Scientist: The target is the phosphocarrier protein HPr, with this sequence: MGVGSVERAITVAATAGLHARPAAEFVRLASAHPGAVEVRAEGRPPVDGASILGLMTLDVDRGETIVVAVDGPEAEALLDRLEAILDPG

The starting nanobody, numbered sequentially along its chain like the target, is: QVQLVESGGGLVQAGGSLRLSCAASGSISRILLMGWYRQAPGKQRELVATINSGGRIYYADSVKGRFTISRDNAKNTVYLQMNSLKPEDTAVYYCRHIIWSSGRLTYYWGQGTQVTVSS

Computed backbone of the complex, before any changes:
């Protein structure tokens, strides 16, 4: 992660967790971002937020908390969009 | 480094209310999340409620509408107001923080406070 990294903890409220549709949308947004997107869950290695296989490896269900770190321009705005995918409401 | 101390537990009749507090002390950097978990005898620890640094709140389905999480950032303290308590809410309640410091995530737990709801 470079200078200007922003981190946010997100408790996943989406019924499907970080699987299926929510994971696909997450990857789509992260893949379009010009900087790095990293996802961490307690007790698991960090993964690339732009990797669907990486996110599936985390195996994050509804009610679990992840930490998303974003580097690059408009990191807070991306985090807002990613949080809305995982915590619709 | 960081120490979490819960308080406010006790014995209460069904339908009653309790307010839990959790104060954090020590070398506190960026708190990304404050939360409450609980564990009943013979069961796995389960999430009750969280509030993140941006103020976004999550509740477990079993407590929605009855419990309210809040915080006082000046005191590094998180609260859980528990209303309309049921015997099923009987558990040890644990405070949890996720703290970011020097590029590292650290997960902190309190010692727990007993809540007992009698029928």
């Amino acid at each position: 992660m470079g200078v200007g990294s922003v981190e946010r903890a997100i408790t996943v409220a989406a019924t499907a967790g970080l699987h299926a549709r929510p994971a696909a949308e997450f990857v789509r947004l992260a893949s379009a971002h010009p900087g790095a997107v990293e996802v961490r869950a307690e007790g698991r290695p960090p993964v690339d937020g732009a990797s669907i296989l990486g996110l599936m490896t985390l195996d994050v269900d509804r009610g679990e908390t992840i930490v998303v770190a974003v580097d690059g321009p408009e990191a807070e705005a991306l985090l807002d969009r990613l949080e809305a995918i995982l915590d619709p409401g | 480094q960081v120490q979490l101390v819960e308080s406010g537990g006790g014995l209460v009749q069904a339908g009653g209310s309790l307010r839990l507090s959790c104060a954090a002390s020590g070398s506190i950097s960026r708190i990304l999340l404050m939360g409450w978990y609980r564990q009943a005898p013979g069961k796995q620890r389960e999430l009750v409620a969280t509030i993140n640094s941006g103020g976004r709140i999550y509740y477990a389905d079993s407590v929605k509408g009855r419990f309210t999480i809040s915080r006082d950032n000046a005191k590094n303290t998180v609260y859980l107001q528990m209303n309309s308590l049921k015997p099923e809410d009987t558990a040890v309640y644990y405070c949890r923080h996720i703290i970011w410091s020097s590029g590292r995530l650290t997960y902190y737990w309190g010692q727990g406070t007993q809540v007992t709801v009698s029928s």

Colleague: Every structure and outcome we discuss is a prediction, and none comes from a binding measurement.

Scientist: What happens with p.Tyr107Thr in the binder's CDR3?

Colleague: It ranks much worse than the starting design. Tyr107 rests against Glu42 in a loop of the target, and with threonine the model cannot settle on a placement for the nanobody. A short side chain may be unable to replace the ring's broad surface.

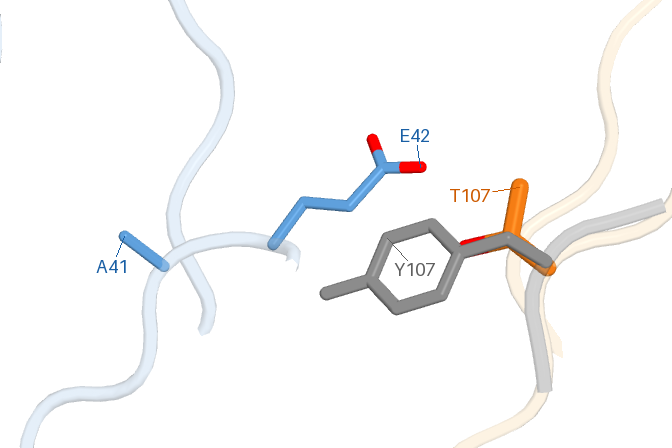
The p.Tyr107Thr change beside target Ala41 and Glu42, with the old side chain gray, the new one orange and the target's residues blue. These views use one predicted model apiece and draw its polar contacts as dashes; the discussion ignores those that don't recur across predictions.

Scientist: And p.Tyr107Leu at the same position?

Colleague: That is expected to hurt badly too. The pose again becomes uncertain, so there is no new contact to compare with tyrosine's on target Glu42. Leucine is larger and greasier than threonine, which suggests that hydrophobicity alone cannot stand in for a flat ring.

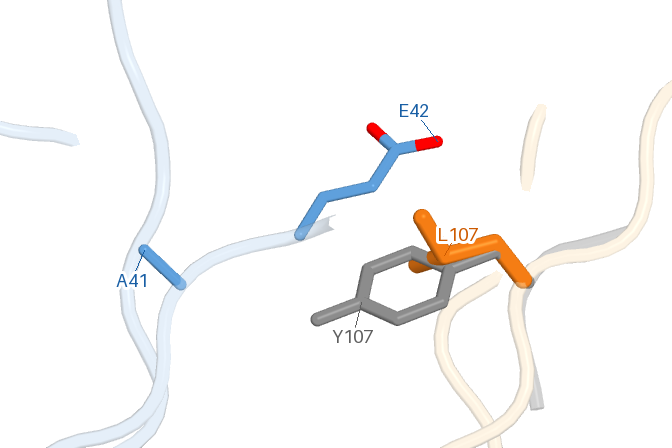
The p.Tyr107Leu change beside target Ala41 and Glu42.

Scientist: What about p.Leu105Asp, also in CDR3?

Colleague: It ranks better and becomes the working design. Leucine lies against Arg40 and Val67 in the target's strands. Aspartate keeps those contacts and adds a salt bridge to Arg40. The gain probably comes from giving that positive side chain an oppositely charged partner.

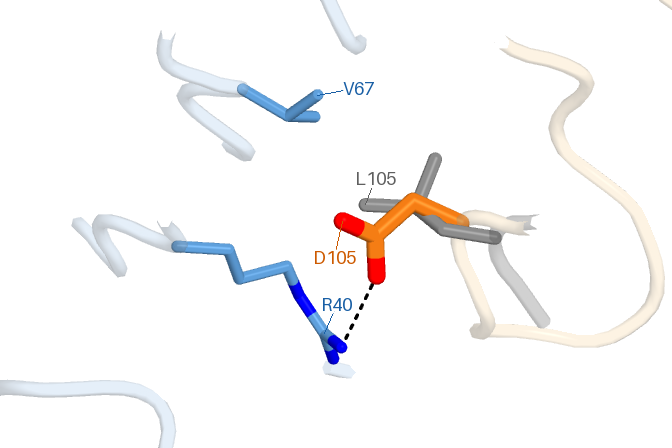
The p.Leu105Asp change with target Arg40 and Val67.

Scientist: How does p.Leu32Ile in CDR1 fare?

Colleague: The nanobody is far less likely to bind, by the model. Leu32 sits against target Glu7 and Val67, while the isoleucine variant has no reliable pose. The two residues are isomers, but isoleucine branches closer to the backbone, so shape may matter here. The contacts cannot confirm that.

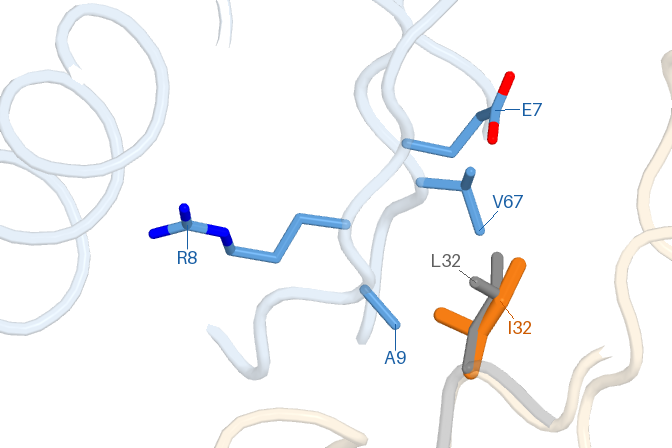
The p.Leu32Ile variant laid onto the earlier design's pose, near target Glu7, Arg8, Ala9 and Val67.

Scientist: In CDR2, what does p.Asn52Met do?

Colleague: It is expected to hurt a great deal. Asn52 hydrogen bonds to the backbone of target Ala9, in a strand, and to Glu83, in a helix. With methionine the docking is unresolved. Its side chain has no hydrogen bond donor, so it presumably cannot link those sites as the amide does.

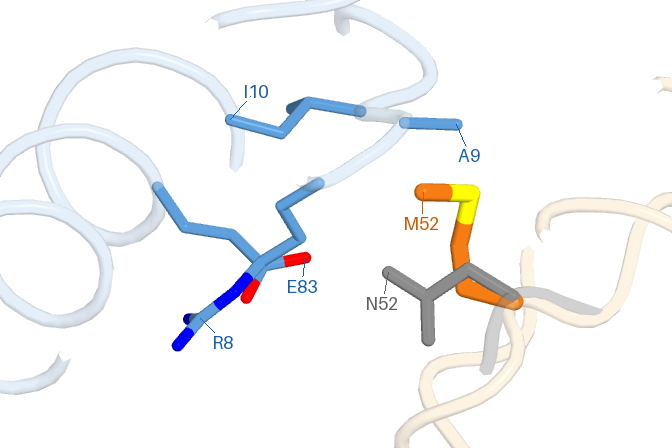
The p.Asn52Met variant laid onto the earlier design's pose, near target Ala9 and Glu83.

Scientist: Back in CDR3, how about p.Tyr107Trp?

Colleague: This is expected to help, and the working design now carries Trp107 along with Asp105. Where tyrosine contacts only target Glu42, tryptophan also covers Ala41 and Thr65. The binder's Asp105 loses its contact with target Val67, but the wider reach of the double ring seems to outweigh that.

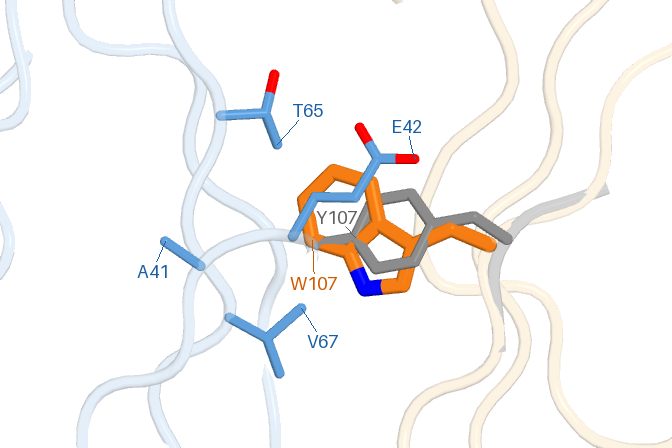
The p.Tyr107Trp change with target Ala41, Glu42, Thr65 and Val67.

Scientist: What comes of p.Arg56Tyr in CDR2?

Colleague: It ranks far below the working design. Arg56 lies along target Glu83 and Asp87, forming a salt bridge with Asp87 and a hydrogen bond to its backbone. Tyrosine touches both residues and hydrogen bonds to Asp87, but the salt bridge and backbone bond are gone. In CDR3, Trp100 and Asp105 stop nestling against target Arg40, while Asp105 regains target Val67. The acidic patch appears to prefer a positive partner.

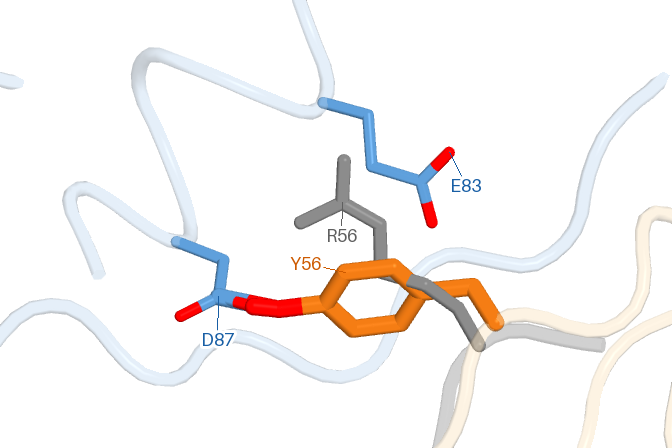
The p.Arg56Tyr change with target Glu83 and Asp87.

Scientist: And p.Leu32Gln in CDR1?

Colleague: That also ranks much worse. Leucine's fit against target Glu7 and Val67 gives way to a complex the model is unsure of. A polar amide is probably a poor neighbor for valine. Taken with the isoleucine result, this suggests the site wants both leucine's nonpolar character and its shape.

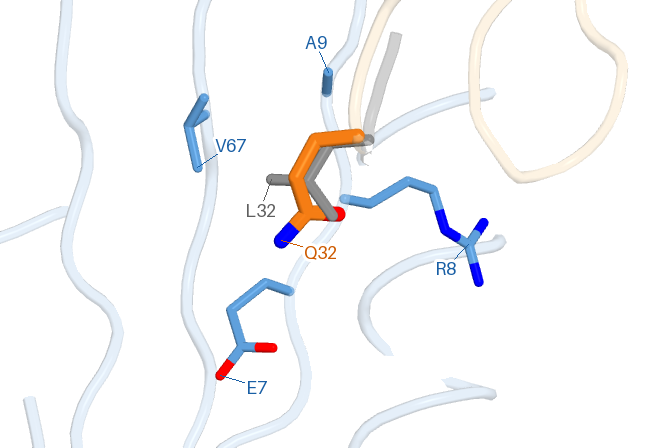
The p.Leu32Gln variant laid onto the earlier design's pose, near target Glu7, Arg8, Ala9 and Val67.

Scientist: With Trp107 in place, what does p.Asp105Leu do?

Colleague: Restoring leucine is expected to hurt heavily. It touches target Val67 but gives up aspartate's contact and salt bridge with Arg40. Other contacts shuffle: the binder's Leu33, Ile98 and Trp107 pick up target Thr65, Val67 and Arg40, respectively, while its Leu32, Tyr58 and Trp100 let go of target Glu7, Gly63 and Arg40. Aspartate is thus favored with either ring at 107, most likely for its charge.

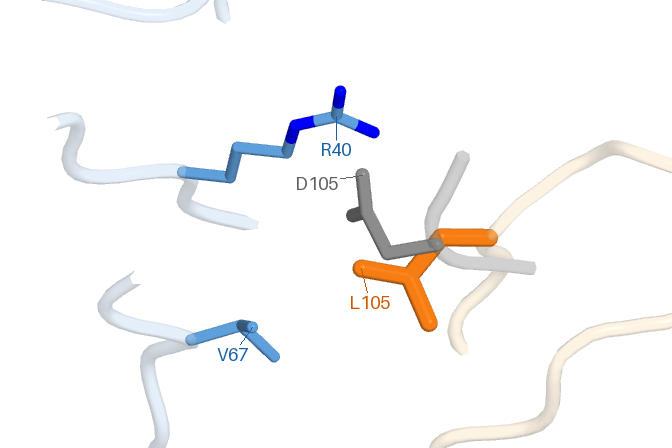
The p.Asp105Leu change with target Arg40 and Val67.

Scientist: How does p.Asn52Tyr in CDR2 turn out?

Colleague: By the model, this variant is much less likely to bind. No dependable pose replaces the one in which asparagine bonds to target Glu83 and the Ala9 backbone. Tyrosine can donate a hydrogen bond, but from the far end of a bulky ring. Like the methionine result, this points to a need for a compact polar side chain.

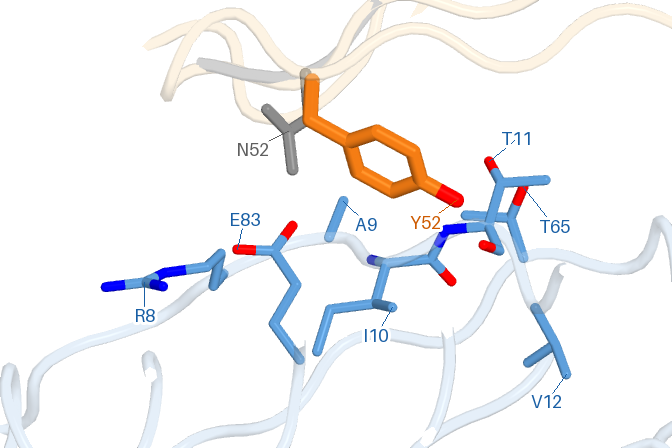
The p.Asn52Tyr variant laid onto the earlier design's pose, near target residues including Ala9, Thr11 and Glu83.

Scientist: What about p.Trp100Val in CDR3?

Colleague: The design ranks far worse. Trp100 spreads over target Met1, Glu7, Arg40, Val67 and Ala69, and hydrogen bonds to Glu7. Valine only grazes Glu7. The binder's Gly103 also loses its backbone hydrogen bond to target Arg40, and Asp105 no longer leans on that arginine, though Leu33 gains target Thr65. The large ring seems both to cover the target's strands and to steady its own loop.

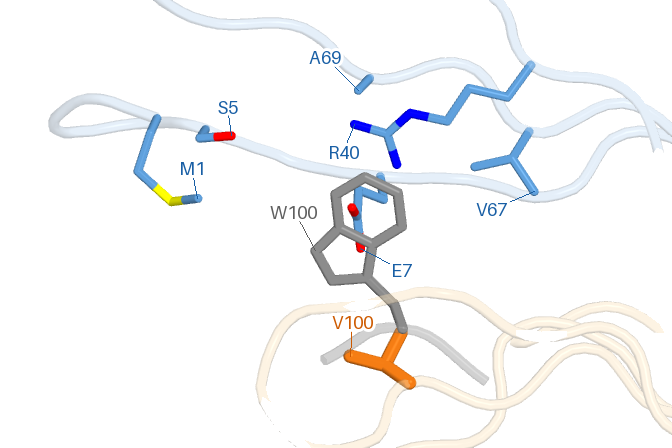
The p.Trp100Val change with target residues including Met1, Glu7, Arg40, Val67 and Ala69.

Scientist: And p.Gly103Lys, further along that loop?

Colleague: It is expected to hurt considerably. Glycine's backbone hydrogen bonds to target Arg40, whereas lysine makes no lasting contact with the target, and the binder's Asp105 loses its snug fit against Arg40. Glycine may allow a backbone shape that lysine disfavors, or the added positive charge may be unwelcome near arginine. This round cannot separate the two.

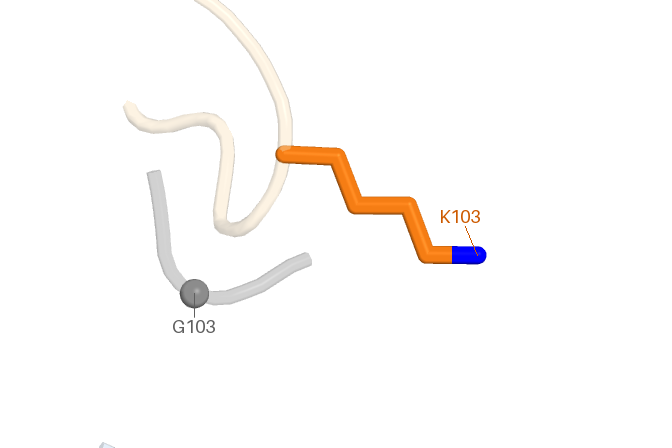
The p.Gly103Lys change with the old binder laid onto the new pose, where no target residue is close enough to be drawn.

Scientist: What is the prediction for p.Trp107Lys?

Colleague: It is much less likely to bind, by the model. Tryptophan covers target Ala41, Glu42 and Thr65, while lysine merely brushes Glu42 and forms no salt bridge with it. The binder's Asp105 also trades its close fit against target Arg40 for one against Val67. A thin, flexible chain apparently cannot supply the surface this spot needs, even with a complementary charge.

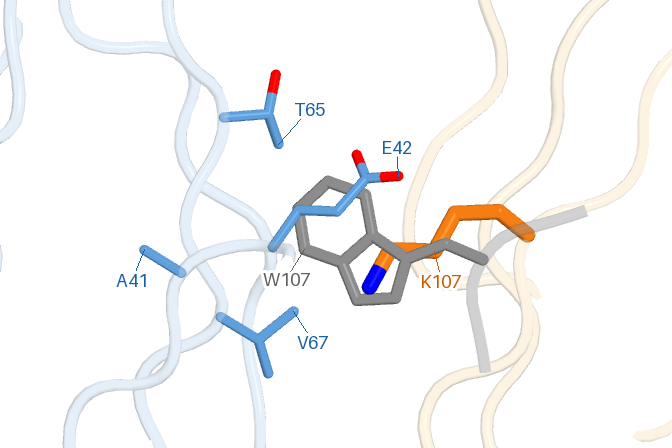
The p.Trp107Lys change with target Ala41, Glu42, Thr65 and Val67.

Scientist: And p.Trp107Asn?

Colleague: That ranks far worse as well. Asparagine stays against target Glu42 but does not reach Ala41 or Thr65. The binder's Leu33 picks up target Thr65, and Asp105 again shifts its packing from target Arg40 to Val67. Touching Glu42 with a small polar group does not seem to be enough.

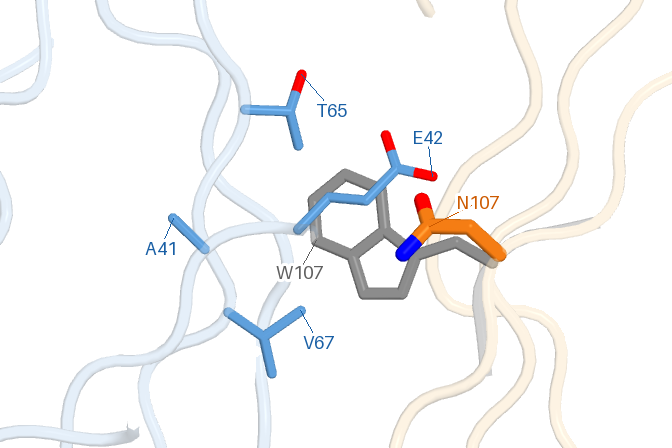
The p.Trp107Asn change with target Ala41, Glu42, Thr65 and Val67.

Scientist: What does p.Trp107Arg give?

Colleague: It too is expected to hurt substantially. Arginine rests on target Glu42 without a salt bridge and leaves Ala41 and Thr65. The binder's Asp105 gains target Val67, but Trp100 loses Val67 and its hydrogen bond to target Glu7, and Gly103 loses its bond to target Arg40. Across the variants at 107, a broad aromatic face looks more useful than length or charge.

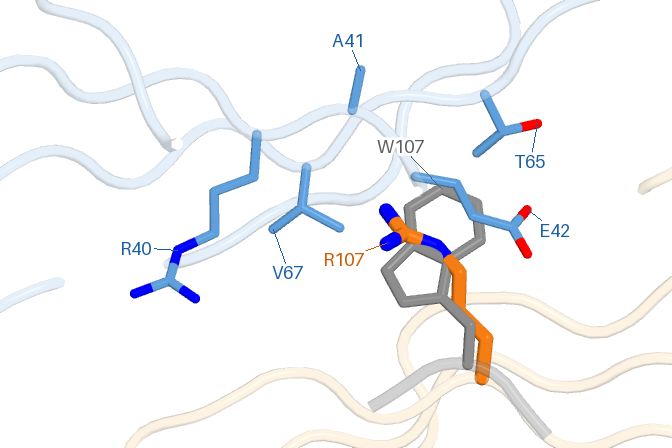
The p.Trp107Arg change with target Arg40, Ala41, Glu42, Thr65 and Val67.

Scientist: How about p.Leu33His in CDR1?

Colleague: It ranks much worse than the working design. Leu33 sits against target Ala9, and with histidine the model finds no convincing arrangement of the complex. A rigid, polar ring may suit alanine's small nonpolar surface poorly, though there are no new contacts to check that against.

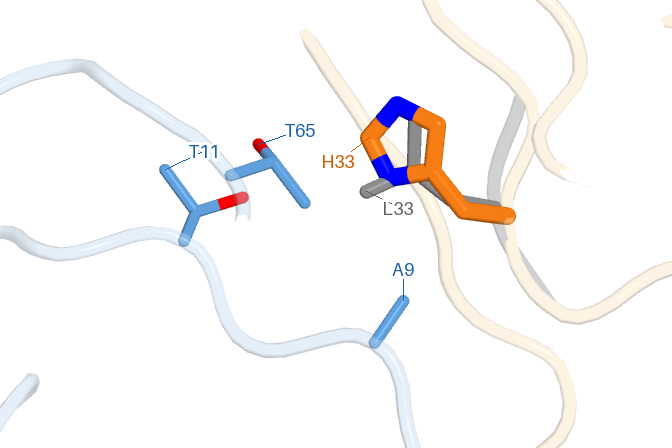
The p.Leu33His change near target Ala9, Thr11 and Thr65.

Scientist: Which design comes out best overall?

Colleague: The one carrying p.Leu105Asp/p.Tyr107Trp. It ranks far better than the start, and the model is confident of its interface. Its sequence is: QVQLVESGGGLVQAGGSLRLSCAASGSISRILLMGWYRQAPGKQRELVATINSGGRIYYADSVKGRFTISRDNAKNTVYLQMNSLKPEDTAVYYCRHIIWSSGRDTWYWGQGTQVTVSS

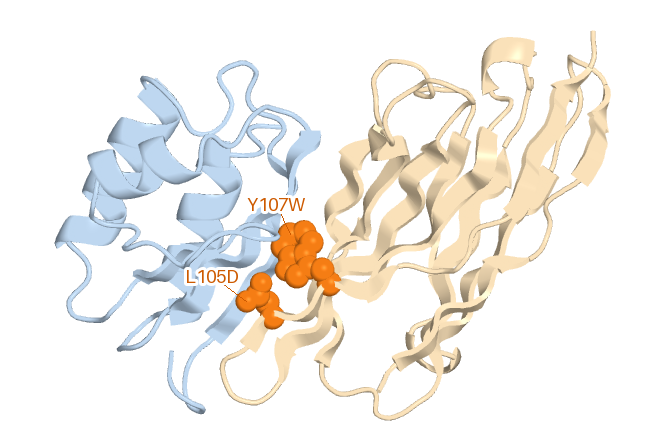
The whole final complex, with the target pale blue, the binder pale orange and the side chains changed by p.Leu105Asp/p.Tyr107Trp as orange spheres.

Scientist: So what does this target want from a binder?

Colleague: In CDR3, the predictions favor large aromatic rings with an acidic residue between them. Trp100 covers the target's strands around Glu7 and Val67, Trp107 covers target Ala41, Glu42 and Thr65, and Asp105 pairs with target Arg40, which the backbone of the binder's Gly103 also holds. In CDR1 they favor leucine at 32 and 33, against target Val67 and Ala9. In CDR2 they favor the compact amide of Asn52, linking target Ala9 and Glu83, and the positive charge of Arg56 beside target Asp87.

The binder's Arg30, Asp61 and Arg96 form further predicted salt bridges, with target Glu7, Arg62 and Glu42, respectively. Its Leu47, Thr50, Tyr58 and Ile98 also make contact, but no round tests any of these positions.

The predictions argue against replacing the rings at 100 and 107 with nonaromatic side chains, removing the charges at 56 and 105, adding bulk at 52 or 103, and putting polar residues at 32 or 33. Even a swap as mild as leucine to isoleucine at 32 is expected to be costly.